# Tuning a minibinder against a Nakamurella WXG protein

The target was a Nakamurella protein of the WXG100 family, or one domain of it: MSLVGMDVDVVKGIGKDLGTQAQAIQTSINAINKLLDNAKQNWKGKDSDHFEQLWHGQYQGQMRKIQSDIEDLGKAAIKNAGEQERTSGSY

The starting design was a 91-residue minibinder: MKDKDEDDFDAKIAAFISDLEAVEFFVDFISFLIKIKRSSEDDDDDGKDPDKDRKKLRRDLEEIIRQLFSLFMIIIKIISALDDFFFDRDD

The predicted pose of the binder on its target:
């Protein structure tokens, strides 16, 4: 589909969808943290220790970065769509 | 692509989409969670009473895995659509 006369509402919807997915990632991070905290008391063993080590040492940080990047990307898409609509107007 | 502000937005989108590291992270992390879920199922012979705690832990983990997989697929599709919108795919 061509971008000539791009619909601001469509692009804003896509940017909003990215923000929604970033929020869902944050919710998943929180759920994993809570699950891991509860599992420390109710699930002991090498696999629980392994999960905790990799989550805190690597995966949580990577997910938080991806969450932040996606949230910023959604905001940037909305801003760029608005600027491109103004620029490609009656110029 | 010399304009720093516009190049920064374009570079951010292109880096995220073409960065196989983010794709590999989601695949690796979802695979890791599936292994953790399977390990929690193998610990079922911890006695007769873990039925309540282990079923809840397994169900919560399953839900997180399903949500993360769906999120990943939706995010990839949305970002690909943004790439088509903003960067023009005529090679």
């Amino acid at each position: 589909m061509s971008l000539v006369g791009m619909d601001v509402d469509v692009v804003k919807g896509i940017g909003k969808d990215l923000g929604t997915q970033a929020q869902a990632i944050q919710t998943s991070i929180n759920a994993i943290n809570k699950l891991l905290d509860n599992a420390k008391q109710n699930w002991k063993g090498k696999d629980s220790d392994h999960f905790e080590q990799l989550w805190h040492g690597q995966y949580q940080g990577q997910m938080r970065k991806i969450q932040s990047d996606i949230e910023d990307l959604g905001k940037a898409a909305i801003k760029n769509a608005g600027e491109q609509e103004r620029t490609s107007g009656s110029y | 692509m010399k304009d720093k502000d516009e190049d920064d937005f374009d570079a951010k989108i292109a880096a995220f989409i073409s960065d196989l590291e983010a794709v590999e992270f989601f695949v690796d992390f979802i695979s890791f969670l599936i292994k953790i879920k399977r390990s929690s199922e193998d610990d079922d012979d911890d006695g007769k009473d873990p039925d309540k705690d282990r079923k809840k832990l397994r169900r919560d983990l399953e839900e997180i895995i399903r949500q993360l997989f769906s999120l990943f697929m939706i995010i990839i599709k949305i970002i690909s659509a943004l790439d088509d919108f903003f960067f023009d795919r005529d090679d």

The site was a long, largely hydrophobic face of the target's helices. Binder helix 1 ran from target N80 past I66 and Y59 to F51 and W43, and helix 2 returned along target L35, I25 and I14. All structures and effects on binding described here were computed, and none was measured in a laboratory. Each trial made changes to the working design, the best binder up to that point.

## Contacts along both helices

Trial 1, D28->F + S39->L + L82->F + F86->M, scored far below the starting design. Binder S39 had hydrogen-bonded to target D47, which leucine cannot do, while binder L82 and F86 had rested on target I14 and V11. The variant could not be placed reliably on the target, so its contacts offered no explanation.

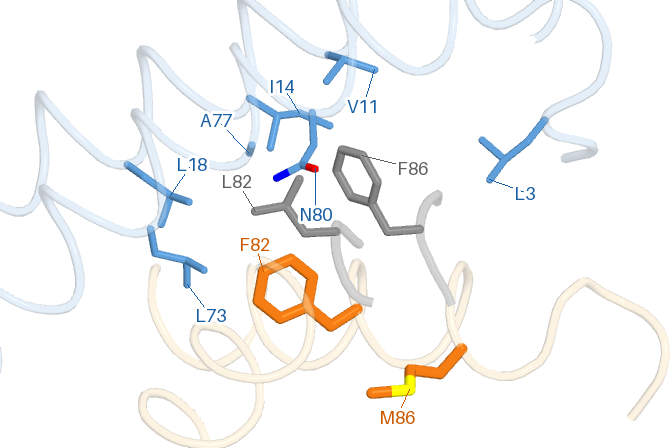
L82->F + F86->M near target V11, I14 and L73, overlaid on the earlier pose, with old side chains gray, new ones orange and target residues blue. These views use one predicted model apiece and draw its polar contacts as dashes; some don't hold up in repeat predictions, and the text doesn't count them.

Trial 2, F16->A + Q67->D + F85->W + F86->L, was predicted to impair binding. Alanine gave up the hold of binder F16 on target I66 and I70, and L86 lost target V11. Binder W85 reached V11 but left target V10 and I14, D67 made no lasting contact, and the pose moved. Reduced hydrophobic coverage was a plausible cost.

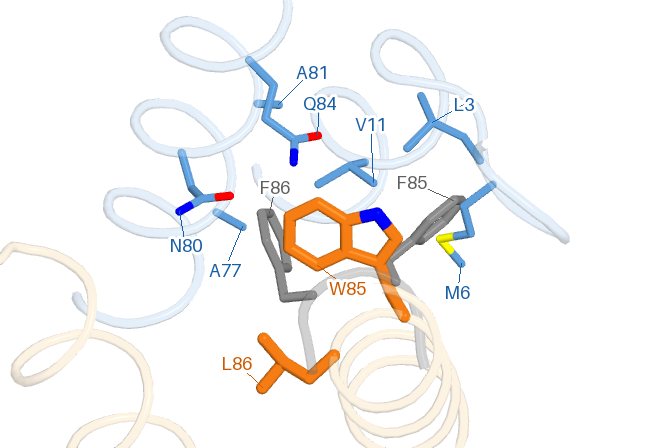
F85->W + F86->L with target M6, V11 and A77.

In trial 3, F29->L + L61->F ranked lower. Binder F29 had nestled among target I32, W55, Y59 and M63, whereas leucine met only target F51 in a shifted pose. The larger F61 engaged target L35 and L36, apparently without making up for the lost ring.

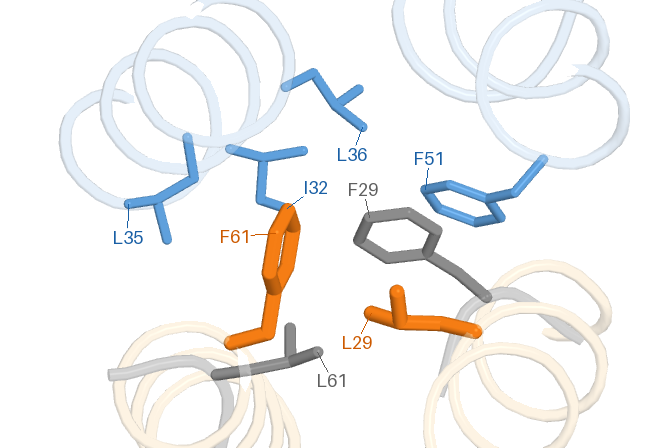
F29->L + L61->F beside target I32, L35, L36 and F51, with the old binder overlaid on the new pose.

Trial 4, D43->E + R89->M, gave a predicted loss. Binder position 43 lost a faint contact with target W43, and M89 just grazed target Q84. These small differences did not explain the result, and the starting design remained the working design.

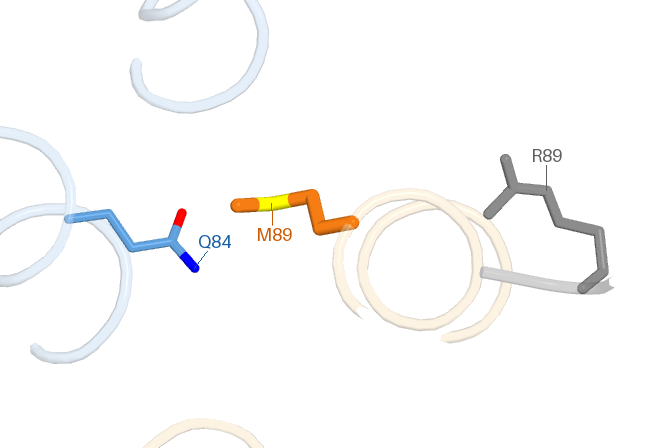
R89->M near target Q84, with the old binder overlaid on the new pose.

## Around target Y59, F51 and D47

Trial 5, D28->E + I78->S, was predicted to improve binding. Binder D28 had lacked a partner, but glutamate, one methylene longer, hydrogen-bonded to target Y59. Binder S78 kept target L18 and withdrew from target D17, a charged residue that may have been a poor neighbor for isoleucine. Either change could have helped, and both entered the working design.

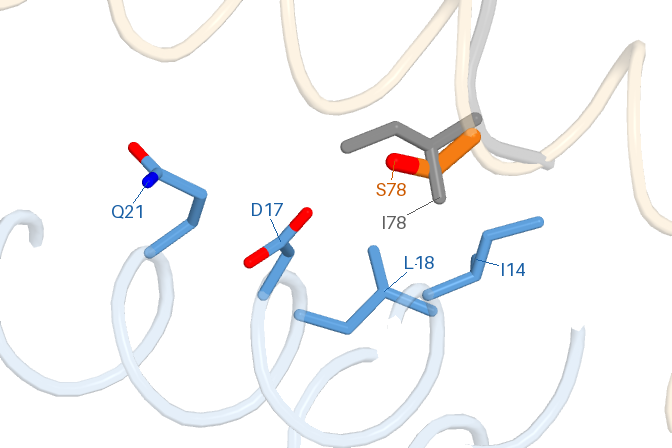
I78->S with target I14, D17, L18 and Q21.

Trial 6, F29->W + I36->K, brought a large predicted loss. Binder W29 lay against target F51 and L54, outside the pocket phenylalanine had filled, and the pose shifted. Binder K36 lost the contacts isoleucine had made with target W43 and F51. Excess bulk in the pocket and a charge on an aromatic patch were both likely liabilities.

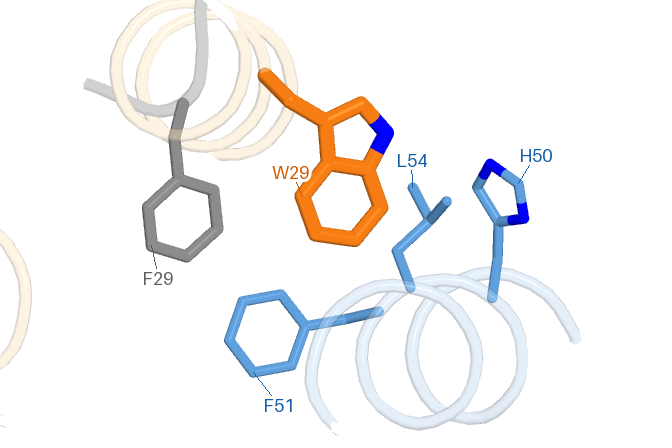
F29->W beside target H50, F51 and L54, with the old binder overlaid on the new pose.

With F32->V + S39->K, trial 7 ranked far lower. Binder F32 had spanned target F51, L54 and Y59, but the short valine reached only F51. Binder K39 exchanged serine's hydrogen bond to target D47 for a salt bridge, yet the pair of changes still fared poorly.

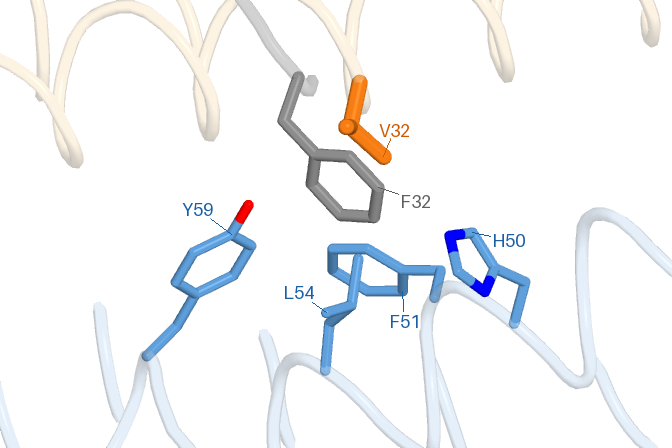
F32->V with target H50, F51, L54 and Y59.

Trial 8, S39->K + D53->H, scored above the working design. Binder K39 again paired its positive charge with target D47. Binder H53 stayed against target N42 and added a backbone hydrogen bond with target N38, which binder L57 now also touched. Both changes were carried forward. Since lysine was acceptable here, valine was the likelier cause of the loss in trial 7.

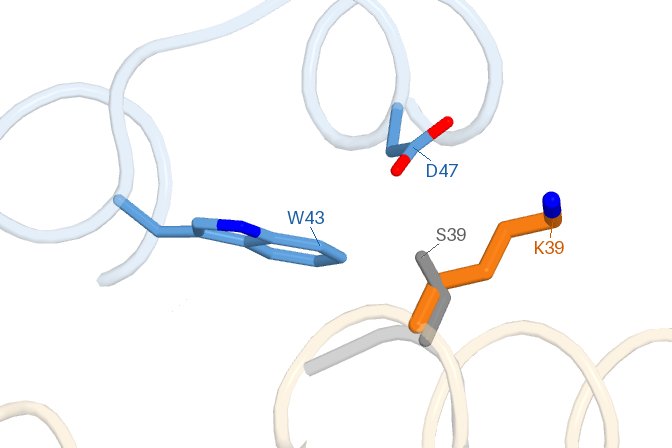
S39->K with target W43 and D47.

Trial 9, F29->I + F85->L, was predicted to bind far worse. Binder I29 kept target Y59 and M63 and picked up F51, but no longer reached I32 or W55. A branched side chain probably could not fill the space of a flat ring. Binder F85 had no stable partner by this stage, and leucine only brushed target V10, V11 and I14.

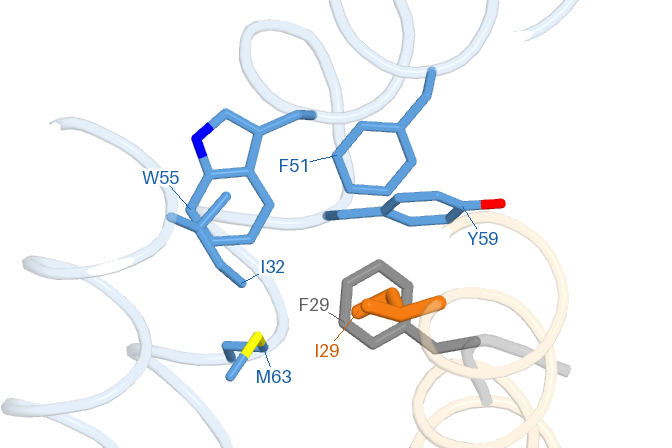
F29->I with target I32, F51, W55, Y59 and M63.

## Helix 1 from target E83 to Y59

Trial 10, D5->R + D19->N, ranked about level with the working design. Arginine removed the like-charge pairing of binder D5 with target E83 but found no partner, and binder N19 lightly touched target I70 and L73. Meanwhile binder F9 lost target N80 and binder F16 lost target L73, perhaps cancelling any benefit. The changes were not kept.

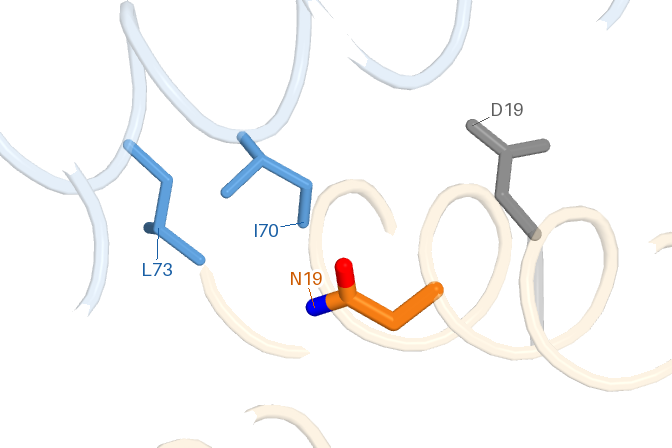
D19->N near target I70 and L73, with the old binder overlaid on the new pose.

Trial 11, F29->L + H53->K, scored far below the working design. Of the pocket around binder position 29, leucine retained only target Y59. Binder K53 gave up histidine's contacts with target N38 and N42 and merely skimmed Q41. Both helices thus lost support, and the damage could not be assigned to one change.

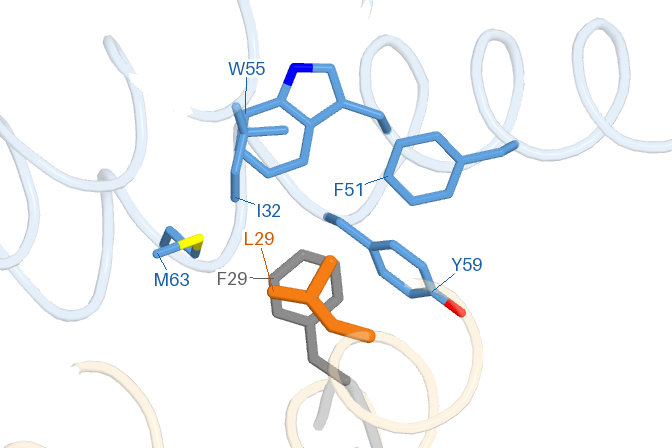
F29->L with target I32, W55, Y59 and M63.

Trial 12, F9->Q + F16->Y + I64->L + F85->L, left predicted binding essentially unchanged and was set aside. Each replaced residue kept some of its old contacts or found a new one: binder Q9 met target A76 and K79, Y16 met target D69 and L73, L64 met target I32, and L85 met target V11. This tolerance of L85 pointed to I29 as the main problem in trial 9.

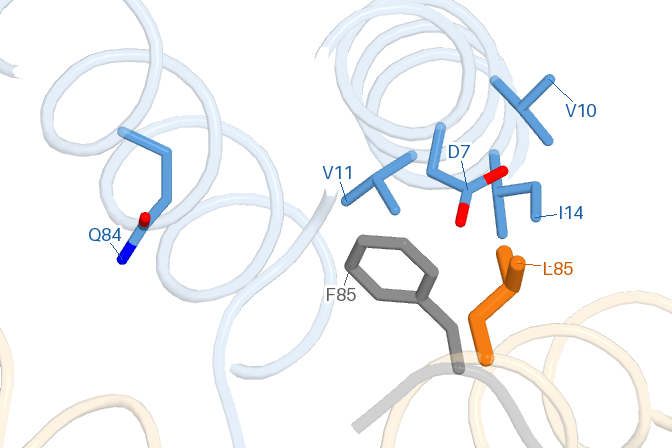
F85->L with target V10, V11 and I14.

In trial 13, D5->S + F25->E was predicted to impair binding severely. Binder F25 had covered target Y59, Q62, M63 and I66, while glutamate scarcely reached Y59 and the pose moved. Serine removed the negative charge near target E83, as arginine had done without net harm. Placing a carboxylate on a largely nonpolar surface was therefore the probable fault.

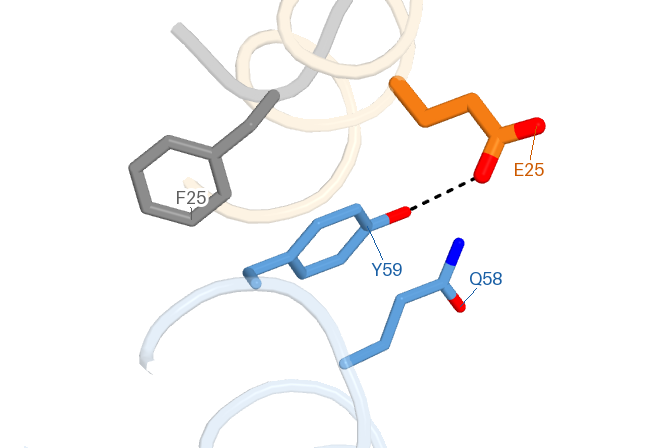
F25->E near target Q58 and Y59, with the old binder overlaid on the new pose.

Trial 14, F25->E + F32->I, also produced a large predicted loss. Binder E25 again made only glancing contact with target Y59, and binder I32 kept none of the ring's contacts with target F51, L54 and Y59. The pose shifted and binder E28 lost its hydrogen bond, suggesting that these rings helped hold their polar neighbor in position.

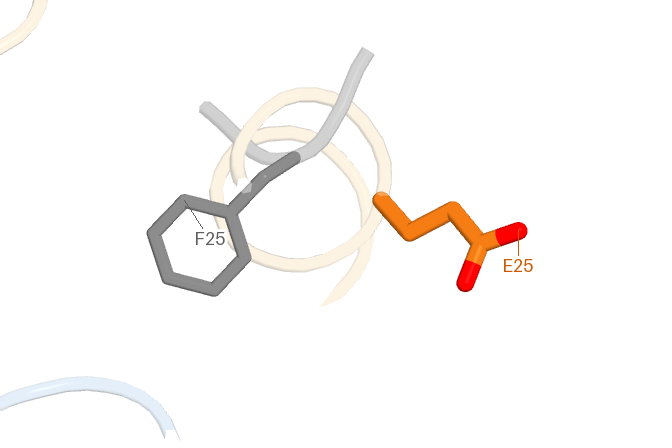
F25->E, with the old binder overlaid on the new pose and no target residue close enough to draw.

## The flanks and ends of the interface

Trial 15, F26->W + D51->E + K56->E + I74->R, ranked lower. Binder W26 and R74 only grazed target I66 and Q21, against which their predecessors had sat firmly. Binder E51 and E56 lost light contacts with target N42 and N38, and binder H53 and L57 also let go of N38. The loss may have been spread over several loosened contacts.

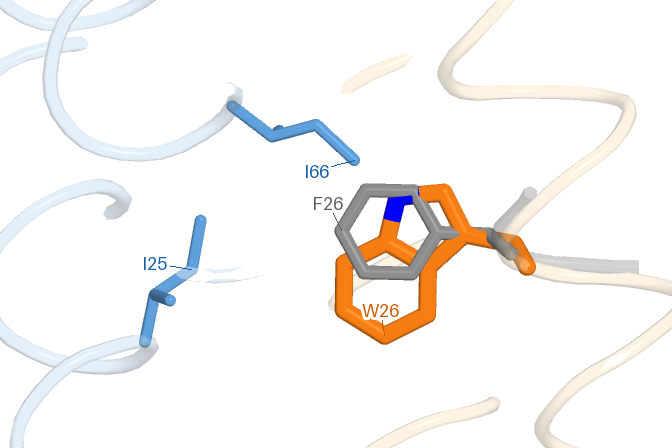
F26->W with target I25 and I66.

Trial 16, F9->Y + A81->Y, scored about the same as the working design and was not adopted. Binder Y81 reached target V10, V11 and I14, where alanine had hardly touched I14. Binder Y9 kept target N80 but lost A76 and A77. The two effects may have offset each other.

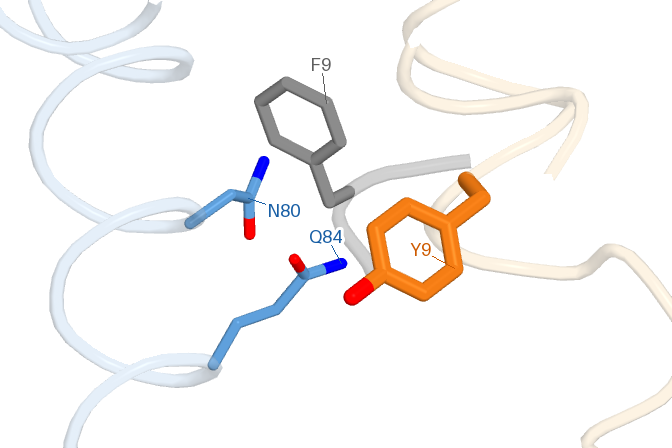
F9->Y near target N80 and Q84, with the old binder overlaid on the new pose.

Trial 17, E28->S + I64->V + S78->V + L82->I, was predicted to bind much worse. Binder S28 lost the hydrogen bond to target Y59, presumably being too short. Binder I82 lost target I14 and A77 and only brushed L73. Binder V64 traded target A31 for L35, and V78 added target Q21 and I70, but the pose shifted and binder F25 and F26 left target I66. Three new beta-branched residues may also have suited helix 2 poorly.

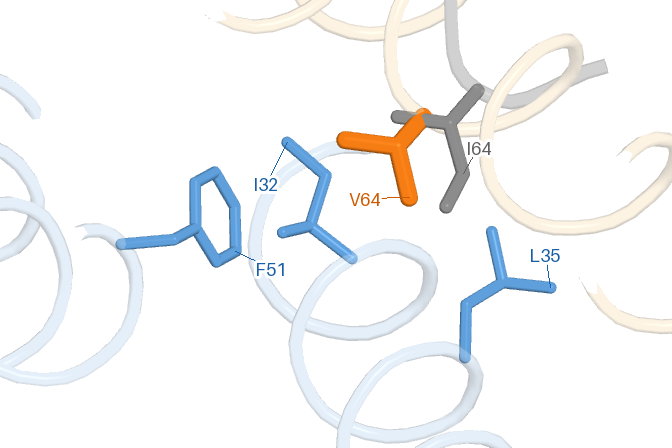
I64->V with target I32, L35 and F51, with the old binder overlaid on the new pose.

Trial 18, D5->R + K12->L + D19->N + G47->D, gave a predicted gain and became the working design. Binder L12 settled on target A76 and N80, where lysine had made no lasting contact. Binder R5 now lay against target E83, and binder N19 hydrogen-bonded to the backbone of target D69 while touching L73. The binder's new D47 had no target partner. Because R5 and N19 together had been neutral in trial 10, the gain appeared to need L12 or D47, with the contacts favoring leucine.

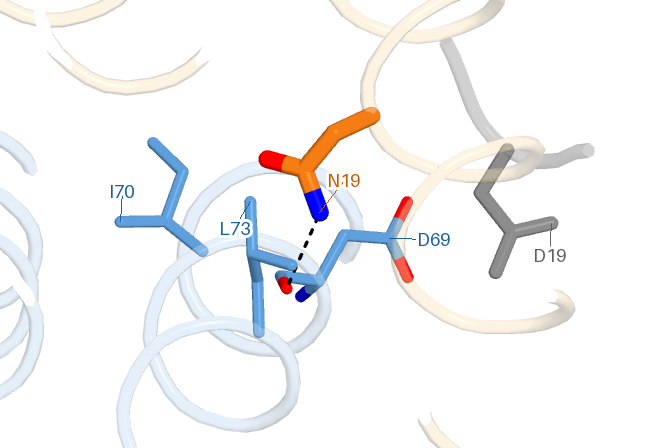
D19->N with target D69, I70 and L73, with the old binder overlaid on the new pose.

## What the target wanted from a binder

The best design overall came from trial 18: MKDKREDDFDALIAAFISNLEAVEFFVEFISFLIKIKRKSEDDDDDDKDPDKHRKKLRRDLEEIIRQLFSLFMIIIKSISALDDFFFDRDD

It carried D5->R + K12->L + D19->N + D28->E + S39->K + G47->D + D53->H + I78->S and ranked far above the start, with a confidently predicted interface.

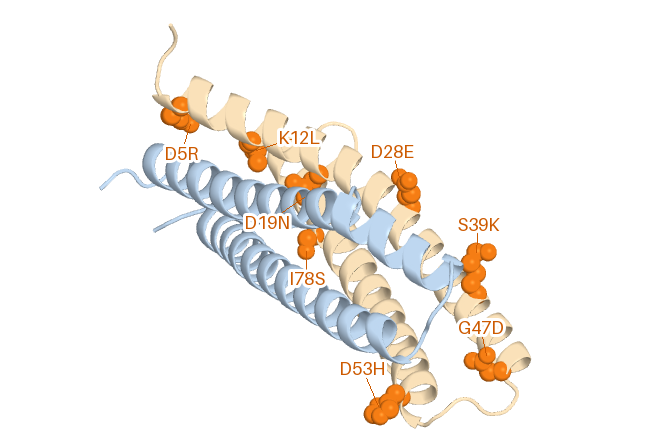
The whole final complex, with the target pale blue, the binder pale orange and side chains that differ from the start as orange spheres.

The predictions favored a core of phenylalanines at binder positions 25, 29 and 32, facing the target's aromatic and nonpolar surface around F51, W55, Y59 and M63. Every variant that replaced one ranked lower, although always with other changes present. Hydrophobic binder I36 against target W43 and F51, and L82 against target I14, L73 and A77, appeared to extend that core. Binder positions 9 and 85 were more forgiving.

Around the core, the predictions favored polar side chains that could reach a partner: binder E28 for target Y59, K39 for target D47, H53 for target N38 and N19 for the backbone of target D69. The preferred design also had leucine at binder position 12, arginine at 5 and a small serine at 78, though none was tested alone. The predictions argued against a charge at binder position 25 or 36, a smaller aliphatic side chain at 29 or 32, and tryptophan at 29.